# Reading a minibinder's interface with archaemetzincin

A glutamate flanked by histidines, the signature of a zinc metalloprotease, marks this site on the target, archaemetzincin. The variants below alter a 65-residue minibinder directed at that site. All complexes are modeled and all binding outcomes are predicted from them, not measured.

Target sequence: MTKTIYLQKIGDIEPGILIILKKNLKWFFKKCHLKVVILPDLFTLLDSEFVSEKKKYNARKIRKRLITHGKNKNYYRILGVMNCDIFTKPSKFLHGVADPPKNKSFGGALISVIRLREEFYRRTENIAQFEQRVLKVAIHELGHTFGLEHCENLCVMRSSNSLVDTDIKPRDFCEICLQKLNNYLSDSA

Starting binder, the first running best: QDGLVRDTDDEGDDDDLVYITGFRPNPFEIAADEAYGADSDEEKEAVLEKYADAFADYDRDQEAL

A model of the two together, with the target as the first chain:
């Protein structure tokens, strides 16, 4: 079976964001023989997932629904991509959340891109920077779904608690994390 | 477990351990969160002015690293 990363559009988001992310992830994972596909269906945000006093969507509820969807479709990996703000019980806001793998056949993660935009902070739009931030967050969360933990090396898997952390870290896996990824993707692992 | 946090449902009955990215705010992220919740452009601008000193302190600290 070809191992495929499925990009799931969640709510209203510019299609170009997923098109560019798909292209960048395909190049990044080419040597790992991972395919990347944008799912054609809309995954709708539910009113019950929005919390008015926080003006944010509940990431746990969206993540659980996304995970169930991906399992029912027998996807290898599902990455939800959304443009609305999110929170979890332990965190007022976040850029992404990922499940560690429970088995090798499935994994899922969710990212929100709204706080990766310079204009969110009333600064001049920077499309190239935005695309790099989205890519780094996507690679990081997907890394978690492949069993990678946080890394202390110059590595995309470095703990990324703030936007500055994401900007400073490299896009690439360090040698150790790349070897762990290759082992995870092989039957010998 | 490094980086794993506990995330529970509203009732506290169902736990997940998950990785979270972007959850520790710097001053710019705190100000943006407060401004995002504001009802008018005037209120949003007032929030940014409120944090102006914190922005300057943060930028200075980042330059010193």
């Amino acid at each position: 079976m070809t191992k495929t990363i499925y990009l799931q559009k969640i709510g209203d988001i510019e299609p170009g964001i997923l098109i560019i992310l798909k292209k960048n992830l395909k190049w990044f994972f080419k040597k790992c023989h991972l395919k990347v596909v944008i799912l054609p269906d809309l995954f709708t945000l539910l009113d019950s997932e929005f919390v008015s006093e926080k003006k944010k969507y509940n990431a746990r509820k969206i993540r659980k629904r996304l995970i169930t969807h991906g399992k029912n479709k027998n996807y290898y990996r599902i990455l939800g991509v959304m443009n609305c703000d999110i929170f979890t019980k332990p965190s007022k806001f976040l850029h992404g959340v990922a499940d560690p793998p429970k088995n090798k056949s499935f994994g899922g993660a969710l990212i929100s891109v709204i706080r990766l935009r310079e204009e969110f902070y009333r600064r001049t739009e920077n499309i190239a920077q935005f695309e790099q931030r989205v890519l780094k967050v996507a690679i990081h969360e997907l890394g978690h779904t492949f069993g990678l933990e946080h890394c202390e090396n110059l590595c995309v898997m470095r703990s990324s608690n703030s936007l500055v952390d994401t900007d400073i870290k490299p896009r690439d896996f360090c040698e150790i994390c790349l070897q762990k990824l290759n082992n995870y993707l092989s039957d010998s692992a | 477990q490094d980086g794993l946090v506990r995330d529970t449902d509203d009732e506290g009955d169902d736990d997940d351990l998950v990785y979270i990215t972007g959850f520790r705010p710097n001053p710019f992220e705190i100000a943006a969160d407060e401004a995002y919740g504001a009802d008018s452009d005037e209120e949003k601008e007032a929030v940014l002015e409120k944090y102006a000193d914190a922005f300057a302190d943060y930028d200075r600290d980042q330059e010193a690293l």

The binder lays a strand along target residues His95 to Ala98, and its Thr21 hydrogen bonds to that glutamate, Glu141. A loop and two helices follow the strand.

## Variant 1

Problem: Is the binder worse after G37M than the running best is?

Solution: No, it is predicted to bind far better. Gly37, in the binder's first helix, offers only a backbone hydrogen bond to target Lys55. Methionine instead rests against target Lys54 and Lys55, whose long hydrocarbon stems plausibly suit a flexible nonpolar partner. G37M is carried forward.

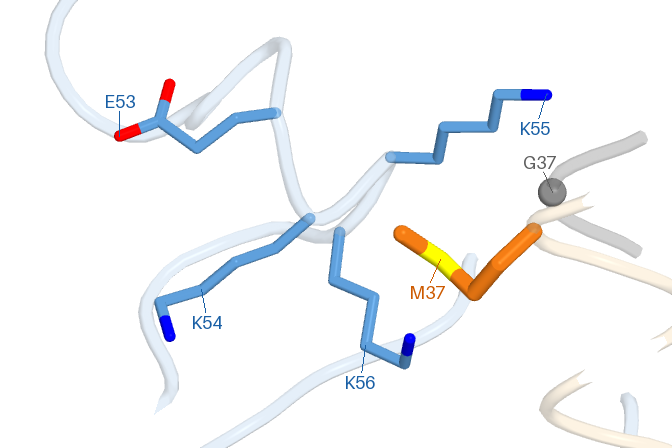
G37M is shown with the old residue gray, the new one orange, and target Glu53, Lys54, Lys55 and Lys56 blue. Each close-up shows one of several predicted models, with close polar atoms joined by dashes; the description keeps to bonds found in a majority of the models.

## Variant 2

Problem: Before E29K goes on the order sheet, does it hurt binding?

Solution: Yes, predicted binding suffers greatly. Glu29, in the binder's first helix, nestles against target Phe93, Ser162 and Leu163, hydrogen bonding to His95 and the Leu163 backbone. Lysine reverses the charge and cannot accept hydrogen bonds, a likely cause, though the variant cannot be placed reliably enough to read new contacts. Glu29 stays.

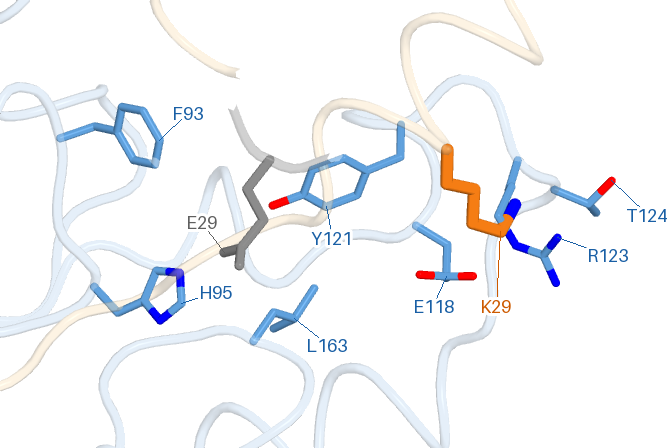
E29K is overlaid on the earlier design's pose, near target Phe93, His95, Tyr121 and Leu163.

## Variant 3

Problem: What does E29R do to the interaction with the target?

Solution: It loosens the modeled interaction severely. The binder's placement is again uncertain, but arginine, also long and positive, probably cannot replace glutamate's hydrogen bond to the target Leu163 backbone. The change is dropped.

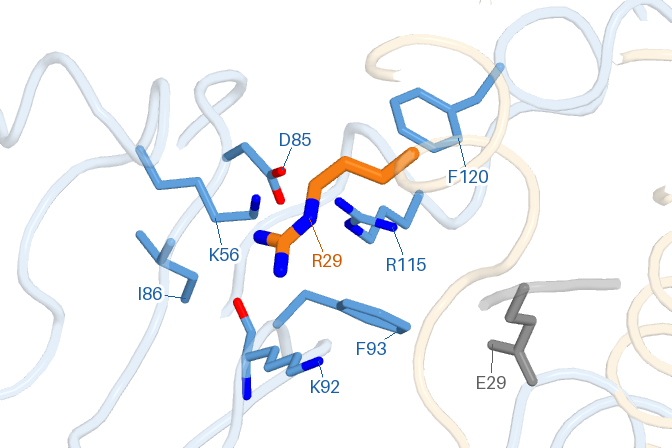
E29R is overlaid on the earlier design's pose, near target Lys56, Asp85, Phe93 and Arg115.

## Variant 4

Problem: If we swap in Y36N, does the binder hold on any differently?

Solution: Not really; the predicted hold is about the same. Tyr36, in the binder's first helix, lies against target Lys55, Asp85 and Phe120 and hydrogen bonds to the Lys55 backbone. Asparagine gives up the packing but bonds to Lys55 through its own backbone, suggesting the ring is dispensable. The running best stands.

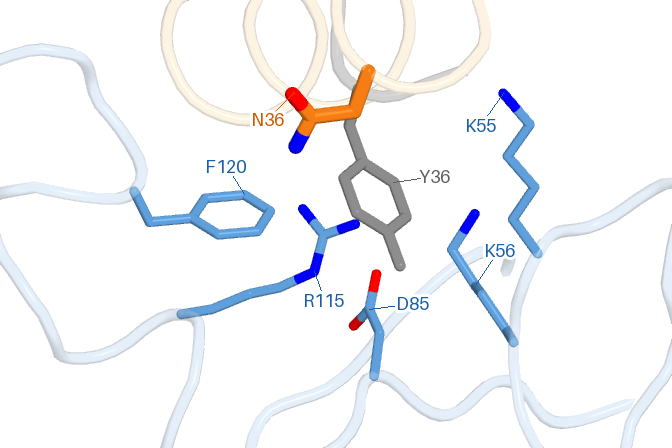
Y36N appears with target Lys55, Asp85 and Phe120.

## Variant 5

Problem: Does F28N/D59L make a worse binder than the running best?

Solution: Yes, it is predicted to bind far worse. Phe28, in the binder's first helix, fits against target Tyr121, Leu163 and Val164, whereas asparagine only grazes Tyr121 and Arg123. In the second helix, D59L removes a salt bridge to target Arg123. Lost nonpolar packing, lost charge pairing or both could be responsible, and neither change is kept.

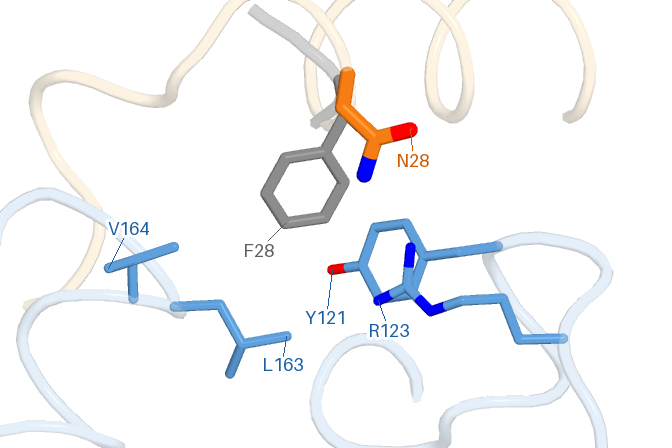
F28N is drawn among target Tyr121, Arg123, Leu163 and Val164.

## Variant 6

Problem: Before we order F23L/D61I, should we expect it to hurt binding?

Solution: No, it is actually predicted to help. In the binder's loop, Leu23 keeps the backbone hydrogen bond to target Asn161 but loses phenylalanine's contact with Pro90 and Ser91. In the second helix, Asp61 has no lasting partner, while Ile61 reaches target Val164. That nonpolar pairing may explain the gain, although neither change is tested alone. Both join G37M in the running best.

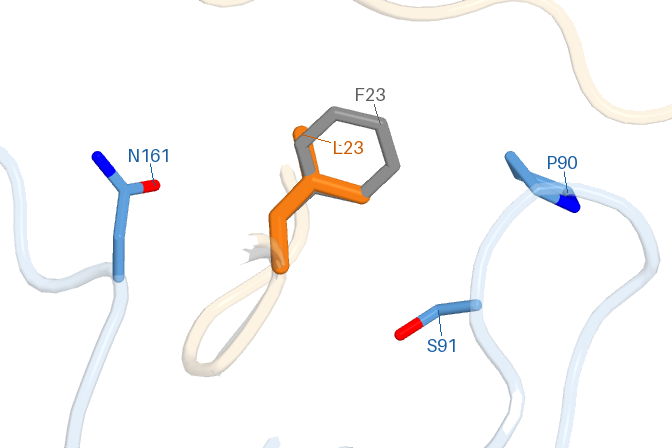
F23L is shown beside target Pro90, Ser91 and Asn161.

## Variant 7

Problem: How does E29R/A32L affect the interaction?

Solution: It greatly loosens the predicted interaction. Binder Arg29 still touches target Phe93 but loses glutamate's contacts with Tyr121, Ser162 and Leu163, including the backbone hydrogen bond. One helical turn along, binder Ala32 meets target Phe120 and Tyr121, while leucine meets only Tyr121. E29R alone fares badly in variant 3, so it may suffice to explain this result. The pair is set aside.

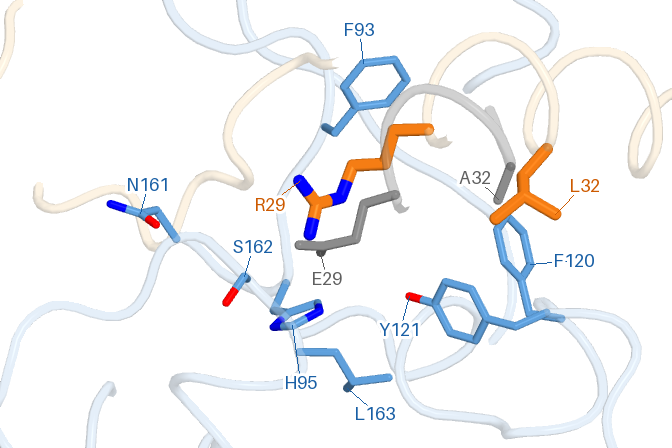
E29R/A32L appears with target Phe93, Phe120, Tyr121, Ser162 and Leu163.

## Variant 8

Problem: With E29W swapped in, does the binder hold the target differently?

Solution: Yes, it loses much of its predicted hold. Tryptophan leans on target His95 and Ser162, without the bond to Leu163, and binder Leu23 loses its backbone bond to target Asn161. The bulky ring appears to disturb the neighboring loop, so charge reversal is probably not the only hazard here. Glu29 remains.

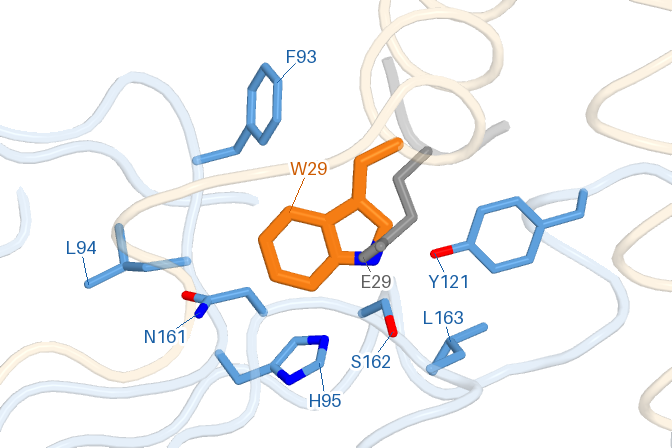
E29W is drawn with target Phe93, His95, Asn161, Ser162 and Leu163.

## Variant 9

Problem: Is the binder worse with L4Y than the running best is?

Solution: No, it is expected to bind about equally well. In the binder's opening loop, leucine and tyrosine both sit against target Pro100, which seems to accept an aliphatic or an aromatic partner. Leu4 is retained.

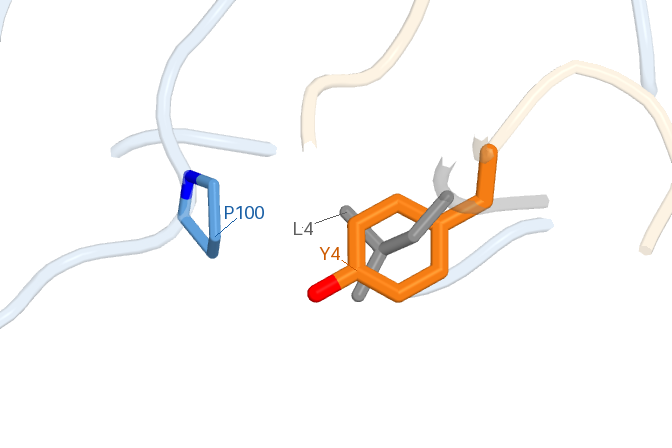
L4Y is shown next to target Pro100.

## Variant 10

Problem: Before D39E/D59Q is ordered, does it harm binding?

Solution: No, it is essentially neutral in the prediction. Binder loop residue Asp39 only brushes target Lys55, and glutamate finds no stable partner. Binder Gln59 trades the salt bridge with target Arg123 for a glancing contact. That bridge thus looks expendable, which points toward F28N in variant 5 without proving it responsible. Neither change is adopted.

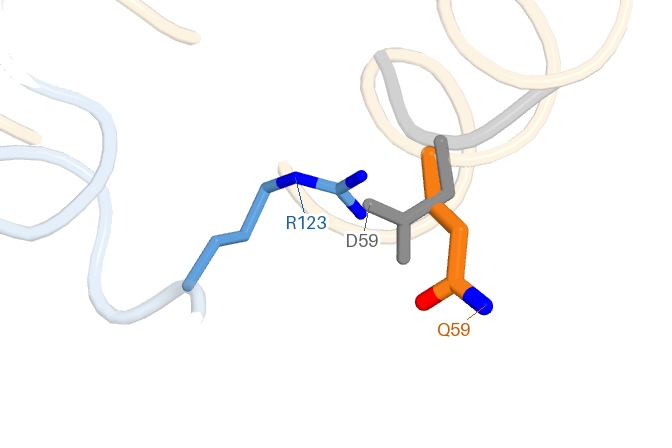
D59Q appears beside target Arg123.

## Variant 11

Problem: What does R24A do to the interaction?

Solution: Nothing notable; the modeled interaction holds. Arg24, in the binder's loop, touches target Asn161 and pairs with it backbone to backbone. Alanine does the same, so the long charged side chain apparently adds little. The running best is unchanged.

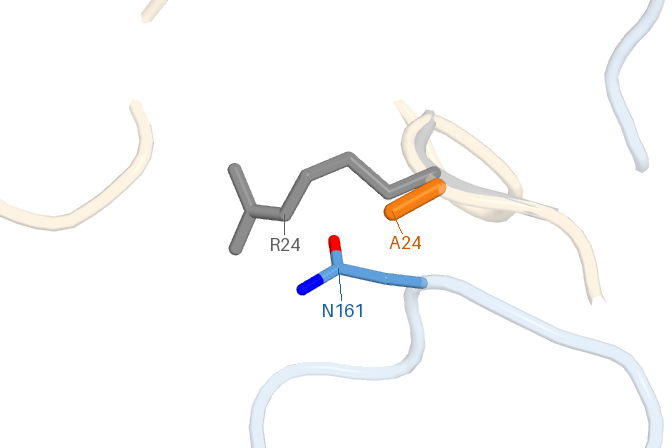
R24A is drawn with target Asn161.

## Variant 12

Problem: If we substitute Q62F, does the binder's grip change?

Solution: Yes, its predicted grip weakens. Gln62, in the binder's second helix, hydrogen bonds to target Gln129 and Asp167. Phenylalanine settles against Val164 and Asp167 but cannot make those bonds, and the packing seemingly fails to repay their loss. Gln62 stays.

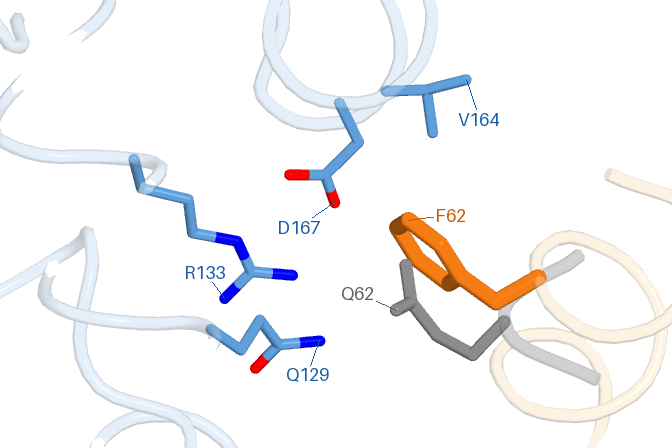
Q62F is shown among target Gln129, Arg133, Val164 and Asp167.

## Variant 13

Problem: Does E29I/L65V bind worse than the running best?

Solution: Yes, it is computed to bind worse. Binder Ile29 retains only the contact with target Phe93, and its nonpolar side chain cannot bond to the Leu163 backbone. At the binder's tail, Val65 keeps leucine's contact with target Asp167 and adds Ile168. Earlier variants make losing Glu29 the likelier cause, though the changes are not separated. Both are dropped.

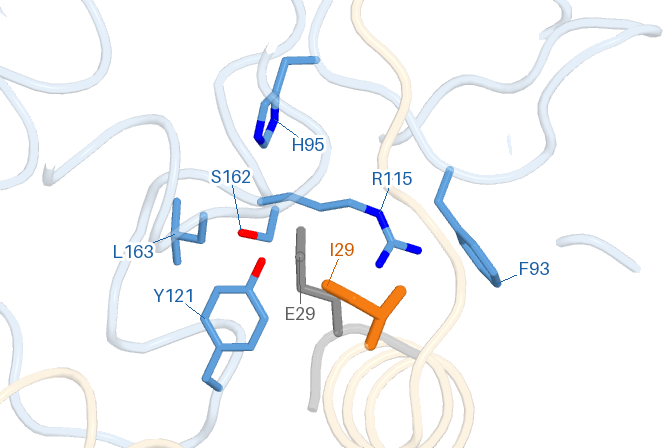
E29I appears with target Phe93, Tyr121, Ser162 and Leu163.

## Variant 14

Problem: Before R24E joins the order sheet, does it hurt binding?

Solution: No, its predicted effect is essentially neutral. Despite the reversed charge, binder Glu24 preserves the packing and backbone hydrogen bond with target Asn161, consistent with a position that works through its main chain. Arg24 is retained.

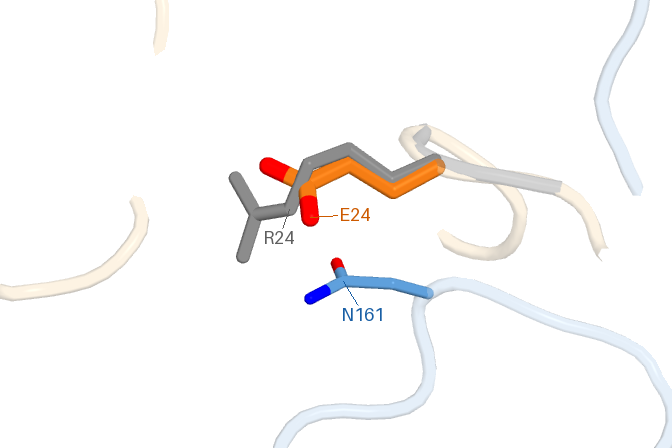
R24E is shown beside target Asn161.

## Variant 15

Problem: What happens to the interaction with N26F/F55Y?

Solution: Very little; the predicted interaction holds. Binder loop residue Asn26 hydrogen bonds to target Ser162 and touches Val164, while phenylalanine simply lies against both. In the second helix, F55Y gives up a backbone bond to target Arg123 and skims Tyr121. Contacts gained elsewhere, including a salt bridge from binder Asp39 to target Lys55, may compensate. Neither change is carried forward.

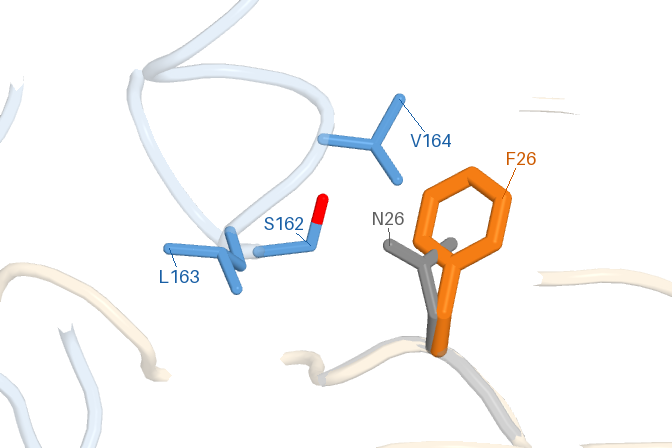
N26F is drawn with target Ser162, Leu163 and Val164.

## Variant 16

Problem: If we swap in D10N/R24H, does the binder hold on any differently?

Solution: Not really; the computed hold is much as before. D10N removes a binder loop's salt bridge to target Lys61, perhaps offset by a new one between binder Asp7 and target Arg60. Binder His24 maintains arginine's contacts with target Asn161. The running best stands.

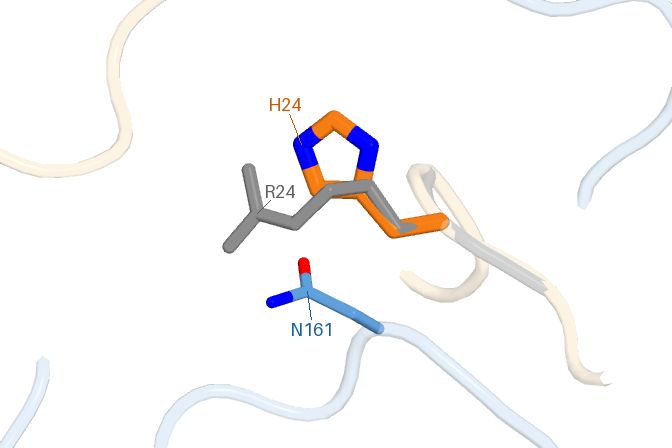
R24H appears next to target Asn161.

## What the target wants

The best design overall is variant 6, carrying F23L/G37M/D61I. It is predicted to bind far better than the start, and its interface is modeled with confidence.

Final binder: QDGLVRDTDDEGDDDDLVYITGLRPNPFEIAADEAYMADSDEEKEAVLEKYADAFADYDRIQEAL

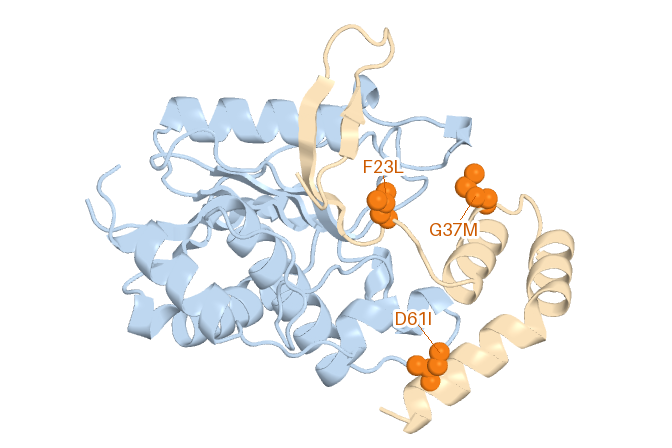
The final complex shows the target in pale blue and the binder in pale orange, with the F23L/G37M/D61I side chains as orange spheres.

The predictions favor glutamate at binder position 29, against target Phe93 and bonded to the Leu163 backbone, and methionine at 37, against target Lys54 and Lys55. At 62 they prefer glutamine, which hydrogen bonds to target Gln129 and Asp167. Nonpolar binder residues Phe28 and Ile61 appear to suit the patch around target Val164, though that evidence comes from paired changes, and Leu23 shares Ile61's credit.

The models also retain the binder strand's backbone pairing and the salt bridges from binder Asp14, Asp16 and Asp33 to the target's lysines and arginines, but no variant changes these residues. Binder positions 4, 10, 24, 26, 36, 39 and 55 tolerate the replacements tried, as does 59 with glutamine.

For predicted binding, avoid positive, bulky or nonpolar replacements for Glu29, an aromatic ring in place of Gln62, and probably a small polar residue in place of Phe28.